# Minibinder design against the ribonuclease P protein component

The target is the ribonuclease P protein component from Ectothiorhodospiraceae.

Target sequence: MPVFAPDRLIGLNDQGFPRHVRLVQASDYQRVFKDAHRVSQPPFTGLWVPSPTEGPRLGMAVAKKNVRQATQRNRIKRLIRESFRRHRSGMASMDMVIMCKPGAQRFNNADLHQALERLWKRMSSQCEKSLSS

Starting binder sequence: PTEEERREREEMARGLRENVRLIMKYASDYLEQERRKLEEEAPGDPEARREFEELREDVEDFKAEIRGEYRPAIRRVLNQ

The two are predicted to dock like this:
Amino acid sequence: MPVFAPDRLIGLNDQGFPRHVRLVQASDYQRVFKDAHRVSQPPFTGLWVPSPTEGPRLGMAVAKKNVRQATQRNRIKRLIRESFRRHRSGMASMDMVIMCKPGAQRFNNADLHQALERLWKRMSSQCEKSLSS
Amino acid sequence: PTEEERREREEMARGLRENVRLIMKYASDYLEQERRKLEEEAPGDPEARREFEELREDVEDFKAEIRGEYRPAIRRVLNQ
């Protein structure tokens, strides 16, 4: 059976993400942008909403104007994906868009990982409180 | 490529373009909503304005990244 072709085509920028954990369709982003909560955790900004799915889902943006070298953009995207994969079983079910600020490439891997851990915890804690009604 | 394959590729490319168009719209609508909240809840507050401008830059960067992901994907679908 042919799998969801649009998802496969745009998923070419990041490998190792099952479709169920990625934001791909416009309707996925519509839900986030409609009522997003924002968390700033330098060098990241996270937008999140509660997700109707059984677990968290991720979209990310590392813009060329913020991180000029492609190798650095790929490094940062990999770190976000790896950190998400490691922590997602303990997260609330959120749809998230993670954005990267200028200068993120100057953070070493340990600092980026630490910032991401704090980011996930802050968003998840907020989401858990909102879901309690 | 066969005529049916060409038609399928064109249809897929249209879907990708429409998906991008809608994502751009939703991101822009979000910024406008946040701009209205700024003007209504904190008019003249320089720190609130600074926070909005940072958000605006982040969202515009997101839009550019989405375009950058979809442009080559659309090209691959339409061309060899």
């Amino acid at each position: 059976m042919p799998v969801f072709a649009p998802d496969r085509l745009i998923g070419l920028n990041d490998q190792g993400f099952p479709r169920h954990v990625r934001l791909v369709q416009a309707s996925d982003y519509q839900r986030v942008f409609k009522d997003a909560h924002r968390v700033s955790q330098p060098p990241f900004t996270g937008l999140w909403v509660p997700s109707p799915t059984e677990g968290p889902r991720l979209g990310m943006a590392v813009a060329k104007k913020n991180v000029r070298q492609a190798t650095q953009r790929n490094r940062i995207k990999r770190l976000i994906r790896e950190s998400f994969r490691r922590h997602r079983s303990g997260m609330a079910s959120m749809d998230m868009v993670i954005m990267c600020k200028p200068g993120a490439q100057r953070f070493n891997n340990a600092d980026l990982h630490q910032a991401l851990e704090r980011l996930w915890k802050r968003m998840s804690s907020q989401c858990e409180k909102s879901l309690s009604s | 490529p066969t005529e049916e394959e060409r038609r399928e590729r064109e249809e897929m490319a249209r879907g990708l373009r429409e998906n991008v168009r809608l994502i751009m719209k939703y991101a822009s609508d979000y910024l406008e909503q946040e701009r209205r909240k700024l003007e209504e809840e904190a008019p003249g507050d320089p720190e609130a304005r600074r926070e909005f401008e940072e958000l605006r830059e982040d969202v515009e960067d997101f839009k550019a990244e989405i375009r950058g992901e979809y442009r080559p994907a659309i090209r691959r679908v339409l061309n060899q």

However plausible, the structures and binding effects described here are predictions, not measurements.

## Candidate 1

Changing binder tyrosine 26 to alanine and glutamine 33 to arginine gives a design that ranks higher than the start. The alanine still rests against target Gln30 and Phe33, though it no longer reaches target Ala26. Where the glutamine only grazed target Lys34, the arginine lies against it and hydrogen-bonds to the backbone of target Phe33 and Lys34. Either helix 1 substitution could be responsible, and both enter the baseline.

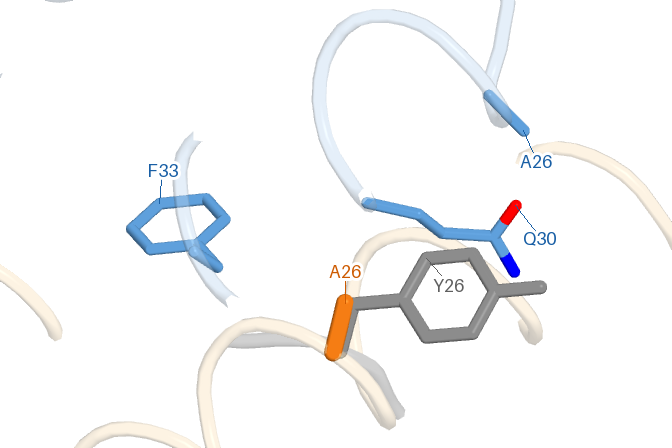
Tyrosine 26 to alanine, with the old side chain gray, the new one orange, and target Ala26, Gln30 and Phe33 blue. Throughout, dashed lines are the polar contacts of just the one model drawn; the discussion ignores those that don't recur across predictions.

## Candidate 2

With leucine 16 to isoleucine, leucine 22 to arginine and phenylalanine 62 to leucine, the binder ranks lower than the baseline. Ile16 keeps target Leu9 but loses Pro6, and Arg22 leaves target Ala26 to brush Gln30. On helix 2, Leu62 retains target Phe33, Val97 and Met99 but misses Tyr29 and Ala61. The lost hydrophobic packing probably outweighs new salt bridges from binder Glu54 and Asp58 to target Arg38.

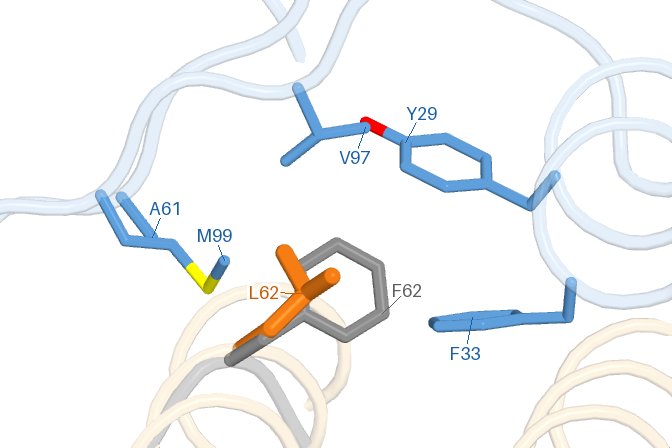
Phenylalanine 62 to leucine, among target Tyr29, Phe33, Ala61, Val97 and Met99.

## Candidate 3

Binder helix 1 takes methionine 12 to valine and tyrosine 30 to valine, and the candidate ranks far lower. It cannot be placed reliably on the target. In the baseline, Met12 has no lasting contact, whereas Tyr30 covers target Phe33, Ala36 and Leu47. Losing that broad ring is the likelier cause, though the two effects cannot be separated.

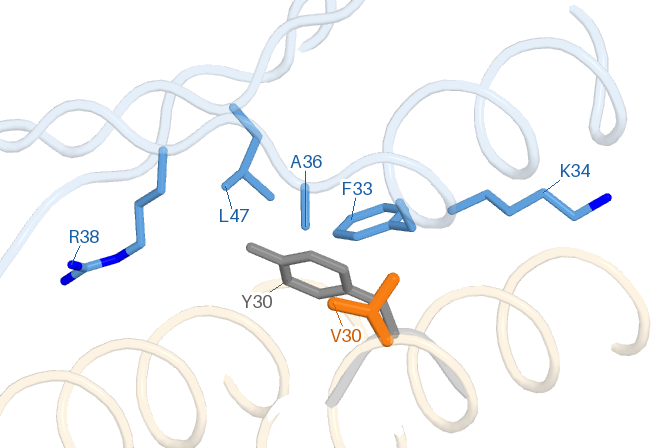
Tyrosine 30 to valine, beside target Phe33, Ala36 and Leu47.

## Candidate 4

A single substitution in binder helix 1, arginine 9 to asparagine, is expected to give a weaker binder. Neither side chain touches the target consistently, so the contacts offer no explanation. Asparagine's poor helix propensity or the lost charge might matter.

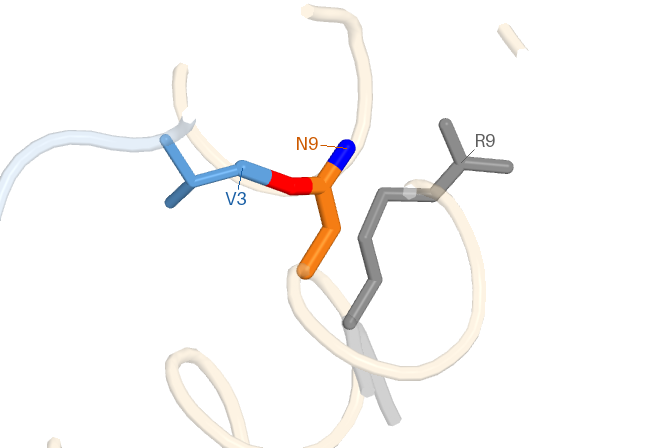
Arginine 9 to asparagine, shown with target Val3.

## Candidate 5

This candidate combines valine 59 to tyrosine, aspartate 61 to asparagine and glutamate 65 to leucine on binder helix 2, and ranks far lower. No dependable bound structure emerges. The baseline's Asp61 and Glu65 form salt bridges with target Lys65 and Lys77 respectively, which neutral replacements cannot do. Tyrosine also adds bulk where Val59 just reaches target Met99, so lost charge pairing and crowding are both possible causes.

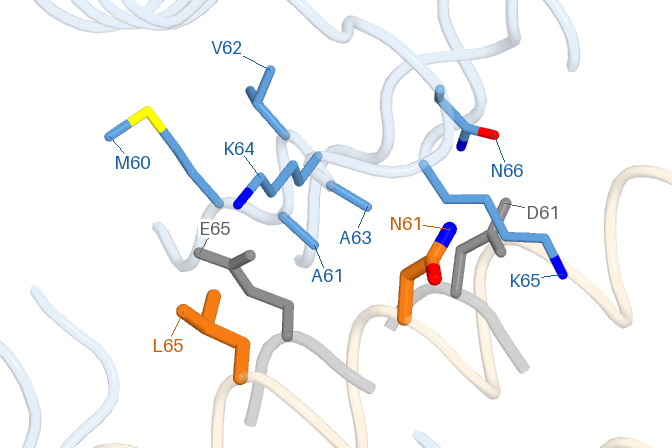
Glutamate 65 to leucine and aspartate 61 to asparagine, along target Met60 through Asn66.

## Candidate 6

Isoleucine 66 to valine, alanine 73 to valine and arginine 76 to tyrosine, all on binder helix 2, together rank lower. Val73 adds target Ile10 to its Leu9 contact, and Tyr76 sits more fully on target Leu9 than the arginine did. However, Val66 loses a faint contact with target Tyr29, and binder Phe62 parts from target Met99. Extra packing at the edge may not compensate for a looser center.

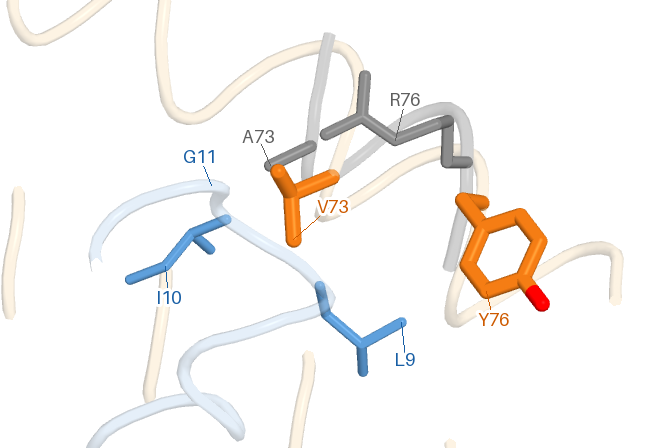
Alanine 73 to valine and arginine 76 to tyrosine, near target Leu9, Ile10 and Gly11.

## Candidate 7

After changing binder alanine 26 to serine and alanine 27 to leucine, the design is expected to be a much weaker binder. Its position on the target becomes uncertain. Both alanines lie against target Phe33 in the baseline, suggesting a close approach of helix 1 that a polar hydroxyl or a bulky leucine could disturb.

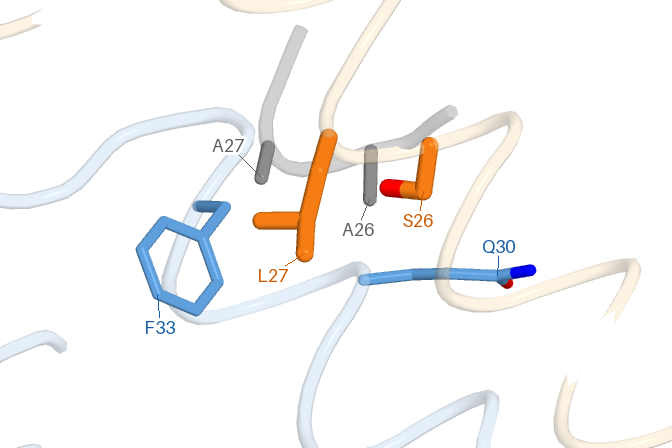
Alanine 26 to serine and alanine 27 to leucine, facing target Gln30 and Phe33.

## Candidate 8

The binder ranks about level with the baseline given glutamate 51 to histidine and alanine 73 to glutamine. Position 51 loses its backbone hydrogen bond to target Arg38, and position 73 leaves target Leu9, while binder Tyr70 gains a hydrogen bond to the backbone of target Val24. The lost contacts appear minor or offset, and the baseline stays.

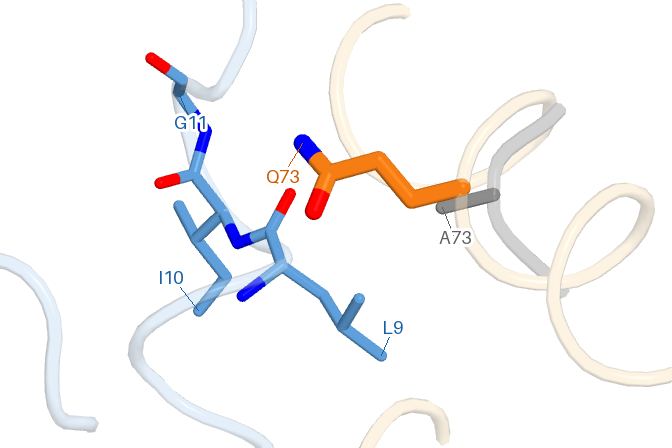
Alanine 73 to glutamine, near target Leu9, Ile10 and Gly11.

## Candidate 9

Pairing glutamate 11 to arginine with arginine 33 to glutamine leaves the binder's rank essentially unchanged, and neither is kept. Position 11 stays clear of the target. The restored Gln33 gives up the hydrogen bonds to the backbone of target Phe33 and Lys34 at little apparent cost. This hints that binder Ala26 matters more in candidate 1, although the substitution at position 11 prevents a clean comparison.

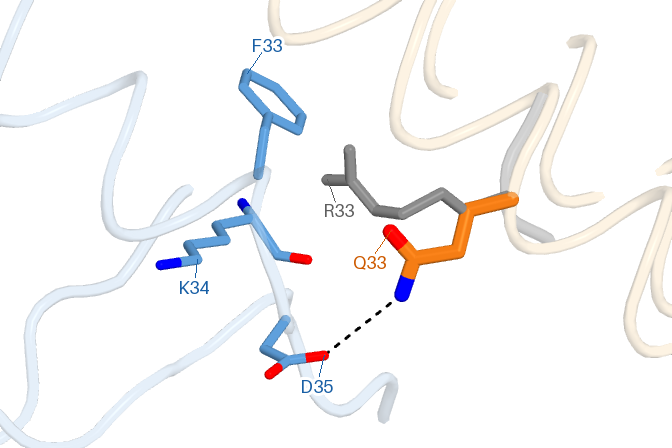
Arginine 33 to glutamine, beside target Phe33, Lys34 and Asp35.

## Candidate 10

Methionine 24 to valine, lysine 63 to methionine and tyrosine 70 to histidine yield what is expected to be a stronger binder. Binder positions 24 and 63 have no persistent target contact before or after, while the ring at 70 moves from target Ile10 to Pro6. Binder Asn19 picks up a hydrogen bond to the backbone of target Val24, and binder Ala73 loses target Leu9. The helices may be settling differently, but no single substitution can be credited. All three join the baseline.

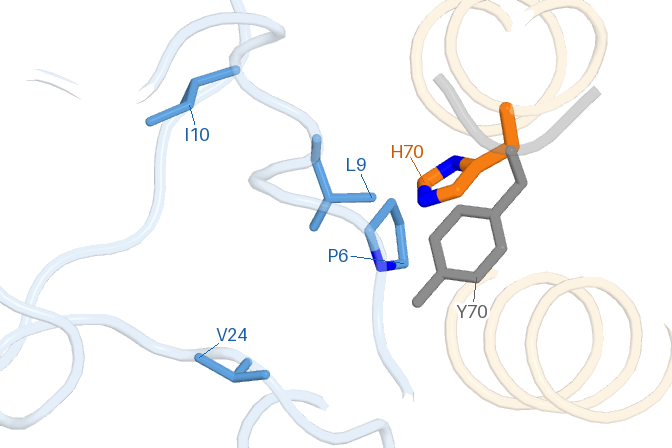
Tyrosine 70 to histidine, with target Pro6, Leu9, Ile10 and Val24.

## Candidate 11

Carrying methionine 12 to valine, glycine 15 to aspartate and phenylalanine 62 to isoleucine, the binder ranks far lower, with no trustworthy placement. Of the original residues, only Phe62 engages the target steadily, at Tyr29, Phe33, Ala61, Val97 and Met99. Like leucine earlier, isoleucine may cover this hydrophobic patch poorly, though the helix 1 substitutions could also contribute.

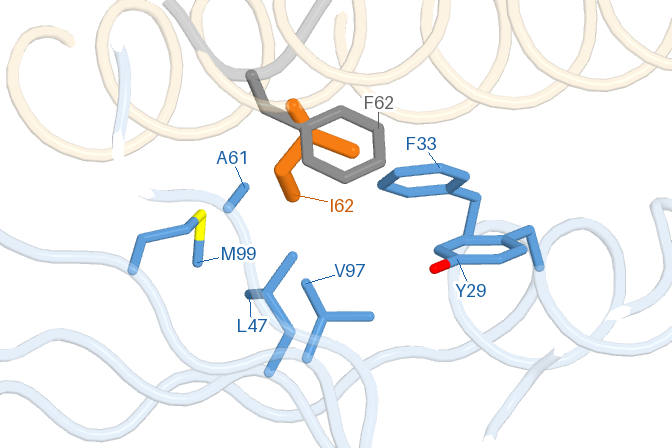
Phenylalanine 62 to isoleucine, among target Tyr29, Phe33, Leu47, Ala61, Val97 and Met99.

## Candidate 12

On its own, binder aspartate 58 to leucine ranks about the same. The aspartate hydrogen-bonds to target Thr45, touches Met99 and pairs with the charge of Lys101. Leucine packs against those same residues, while binder Phe62 loses target Met99. Nonpolar packing seems to substitute for the polar interactions without bettering them, and Asp58 remains.

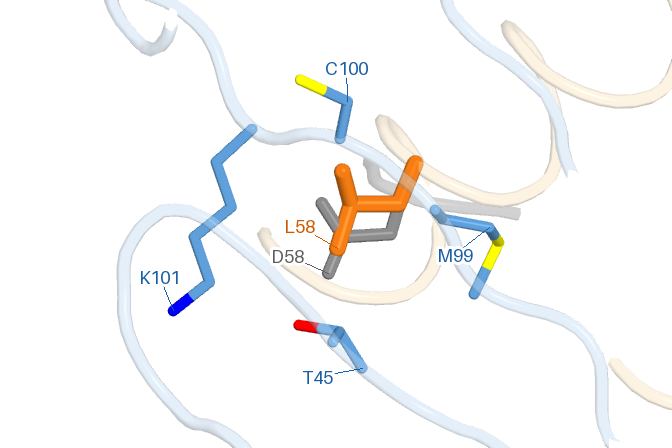
Aspartate 58 to leucine, facing target Thr45, Met99 and Lys101.

## Candidate 13

Arginine 33 to phenylalanine plus valine 59 to tyrosine is expected to make a far weaker binder. The modelled complex is too uncertain to read. Phenylalanine cannot reproduce binder Arg33's hydrogen bonds to the target backbone, but candidate 9 suggests these are dispensable. Binder Tyr59 also appears in candidate 5, making crowding near target Met99 a reasonable but unproven explanation.

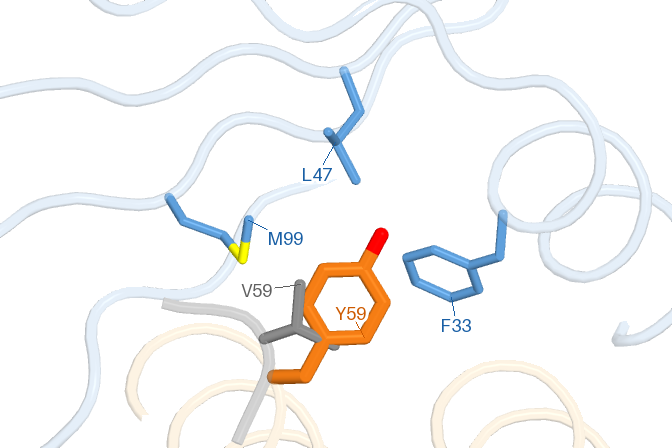
Valine 59 to tyrosine, near target Phe33, Leu47 and Met99.

## Candidate 14

The binder receives alanine 27 to tryptophan and aspartate 61 to tryptophan, and ranks far lower. No reliable docked arrangement is found. Ala27 sits directly against target Phe33, where an indole ring probably lacks room. Replacing Asp61 adds more bulk and removes the group that bonds with target Lys65 and Asn66, so the cause is not isolated.

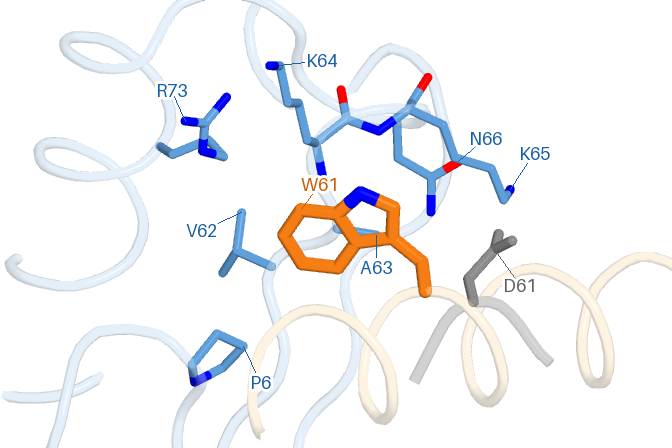
Aspartate 61 to tryptophan, beside target Ala63, Lys64, Lys65 and Asn66.

## Candidate 15

Shortening binder glutamate 65 to aspartate makes no appreciable difference in rank. In this baseline, the glutamate lies along target Val62 and Ala63 and hydrogen-bonds to the Lys64 backbone; aspartate instead touches target Ala61 and Ala63. Binder Glu51 gains a backbone hydrogen bond to target Arg38, and binder Arg76 meets target Phe4. Either acid seems acceptable, and Glu65 is retained.

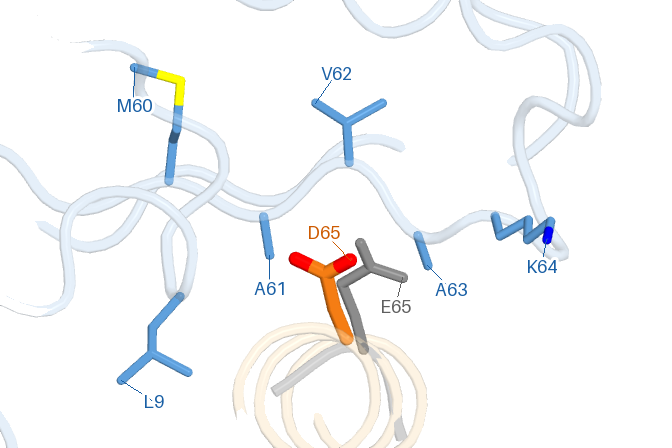
Glutamate 65 to aspartate, along target Ala61, Val62, Ala63 and Lys64.

## Candidate 16

With only tyrosine 30 to aspartate, the design is expected to be a much weaker binder, and it has no well-defined bound position. A short, charged side chain replaces the binder ring that covers target Phe33, Ala36 and Leu47. Together with the valine in candidate 3, this suggests that the patch needs a large hydrophobic partner.

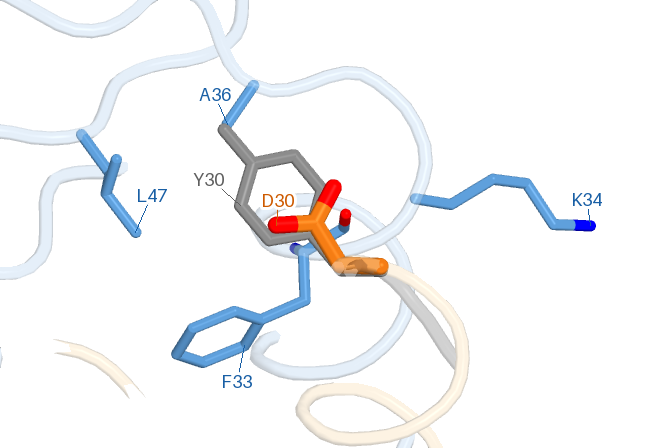
Tyrosine 30 to aspartate, with target Phe33, Lys34, Ala36 and Leu47.

## Candidate 17

Phenylalanine 52 to tryptophan and leucine 55 to phenylalanine, on binder helix 2, rank on a par with the baseline. Trp52 makes a glancing new contact with target Arg38, and Phe55 extends beyond that arginine to target Thr45 and Leu47. Binder Tyr30 also gains a hydrogen bond to the backbone of target Ala36. The contacts do not explain why the rank holds still, and neither substitution is adopted.

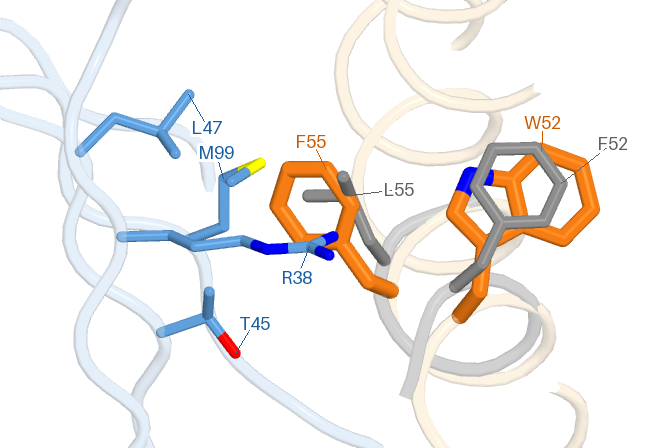
Leucine 55 to phenylalanine and phenylalanine 52 to tryptophan, near target Arg38, Thr45, Leu47 and Met99.

## Candidate 18

Changing glycine 15 to alanine in binder helix 1 leaves the rank about where it is. Neither residue holds a contact with the target. Alanine generally stabilizes helices, but no benefit shows here, and the baseline keeps glycine.

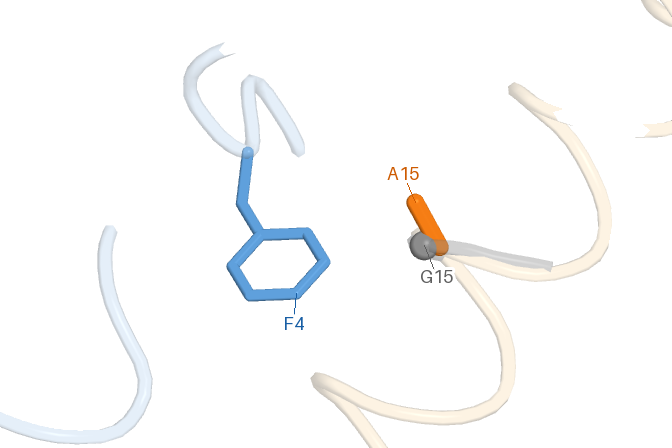
Glycine 15 to alanine, shown with target Phe4.

## Candidate 19

Aspartate 61 to glycine, on binder helix 2, ranks higher and is carried forward. The salt bridge to target Lys65 and hydrogen bond to Asn66 disappear, leaving only light contact with target Ala63 and Lys65. Meanwhile, binder Glu51 and Glu57 gain backbone hydrogen bonds to target Arg38 and Lys65 respectively. Removing the side chain may let the helix sit better against this target loop.

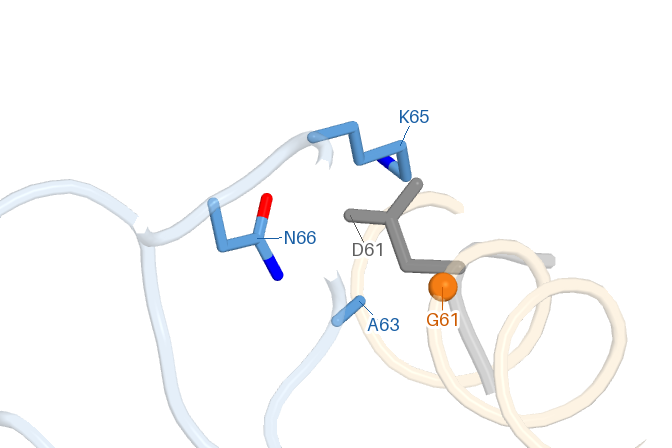
Aspartate 61 to glycine, beside target Ala63, Lys65 and Asn66.

## The final design and what the target wants

Candidate 19 is the best overall and ranks far higher than the start. It carries Val24, Ala26, Arg33, Gly61, Met63 and His70.

Final binder sequence: PTEEERREREEMARGLRENVRLIVKAASDYLERERRKLEEEAPGDPEARREFEELREDVEGFMAEIRGEHRPAIRRVLNQ

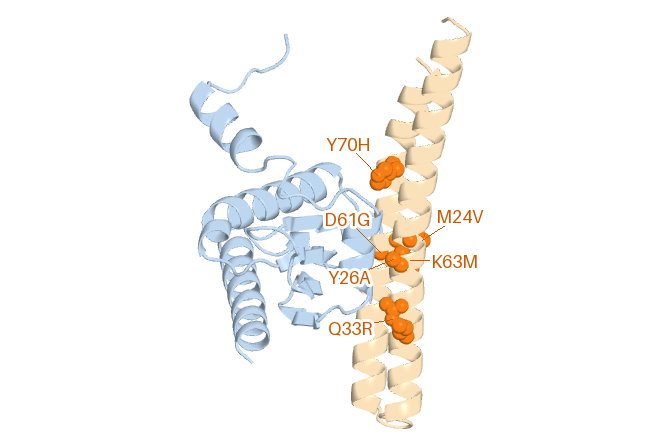
The final complex, with the target pale blue, the binder pale orange and side chains that differ from the start as orange spheres.

The predictions favor an aromatic core around target Phe33: binder Tyr30 reaching target Ala36 and Leu47, and binder Phe62 reaching target Tyr29, Ala61, Val97 and Met99. The evidence is cleanest for Tyr30, which is tested alone. Nearby, they favor compact nonpolar residues at binder positions 26, 27 and 59, although this rests on combined substitutions.

Polar contacts surround the modelled core. Binder Asn19 hydrogen-bonds to the backbone of target Val24 and Ala26, binder Asp58 pairs with target Lys101, and binder Glu65 and Glu69 pair with target Lys77. This rim appears adaptable: the binder tolerates leucine at 58 or aspartate at 65, and glycine at 61 outranks a salt-bridging aspartate.

The predictions argue against shrinking or charging the binder's central aromatics, adding bulk at positions 27 or 59, or placing asparagine at position 9. Extra peripheral contacts do not by themselves make a design that is expected to bind more strongly.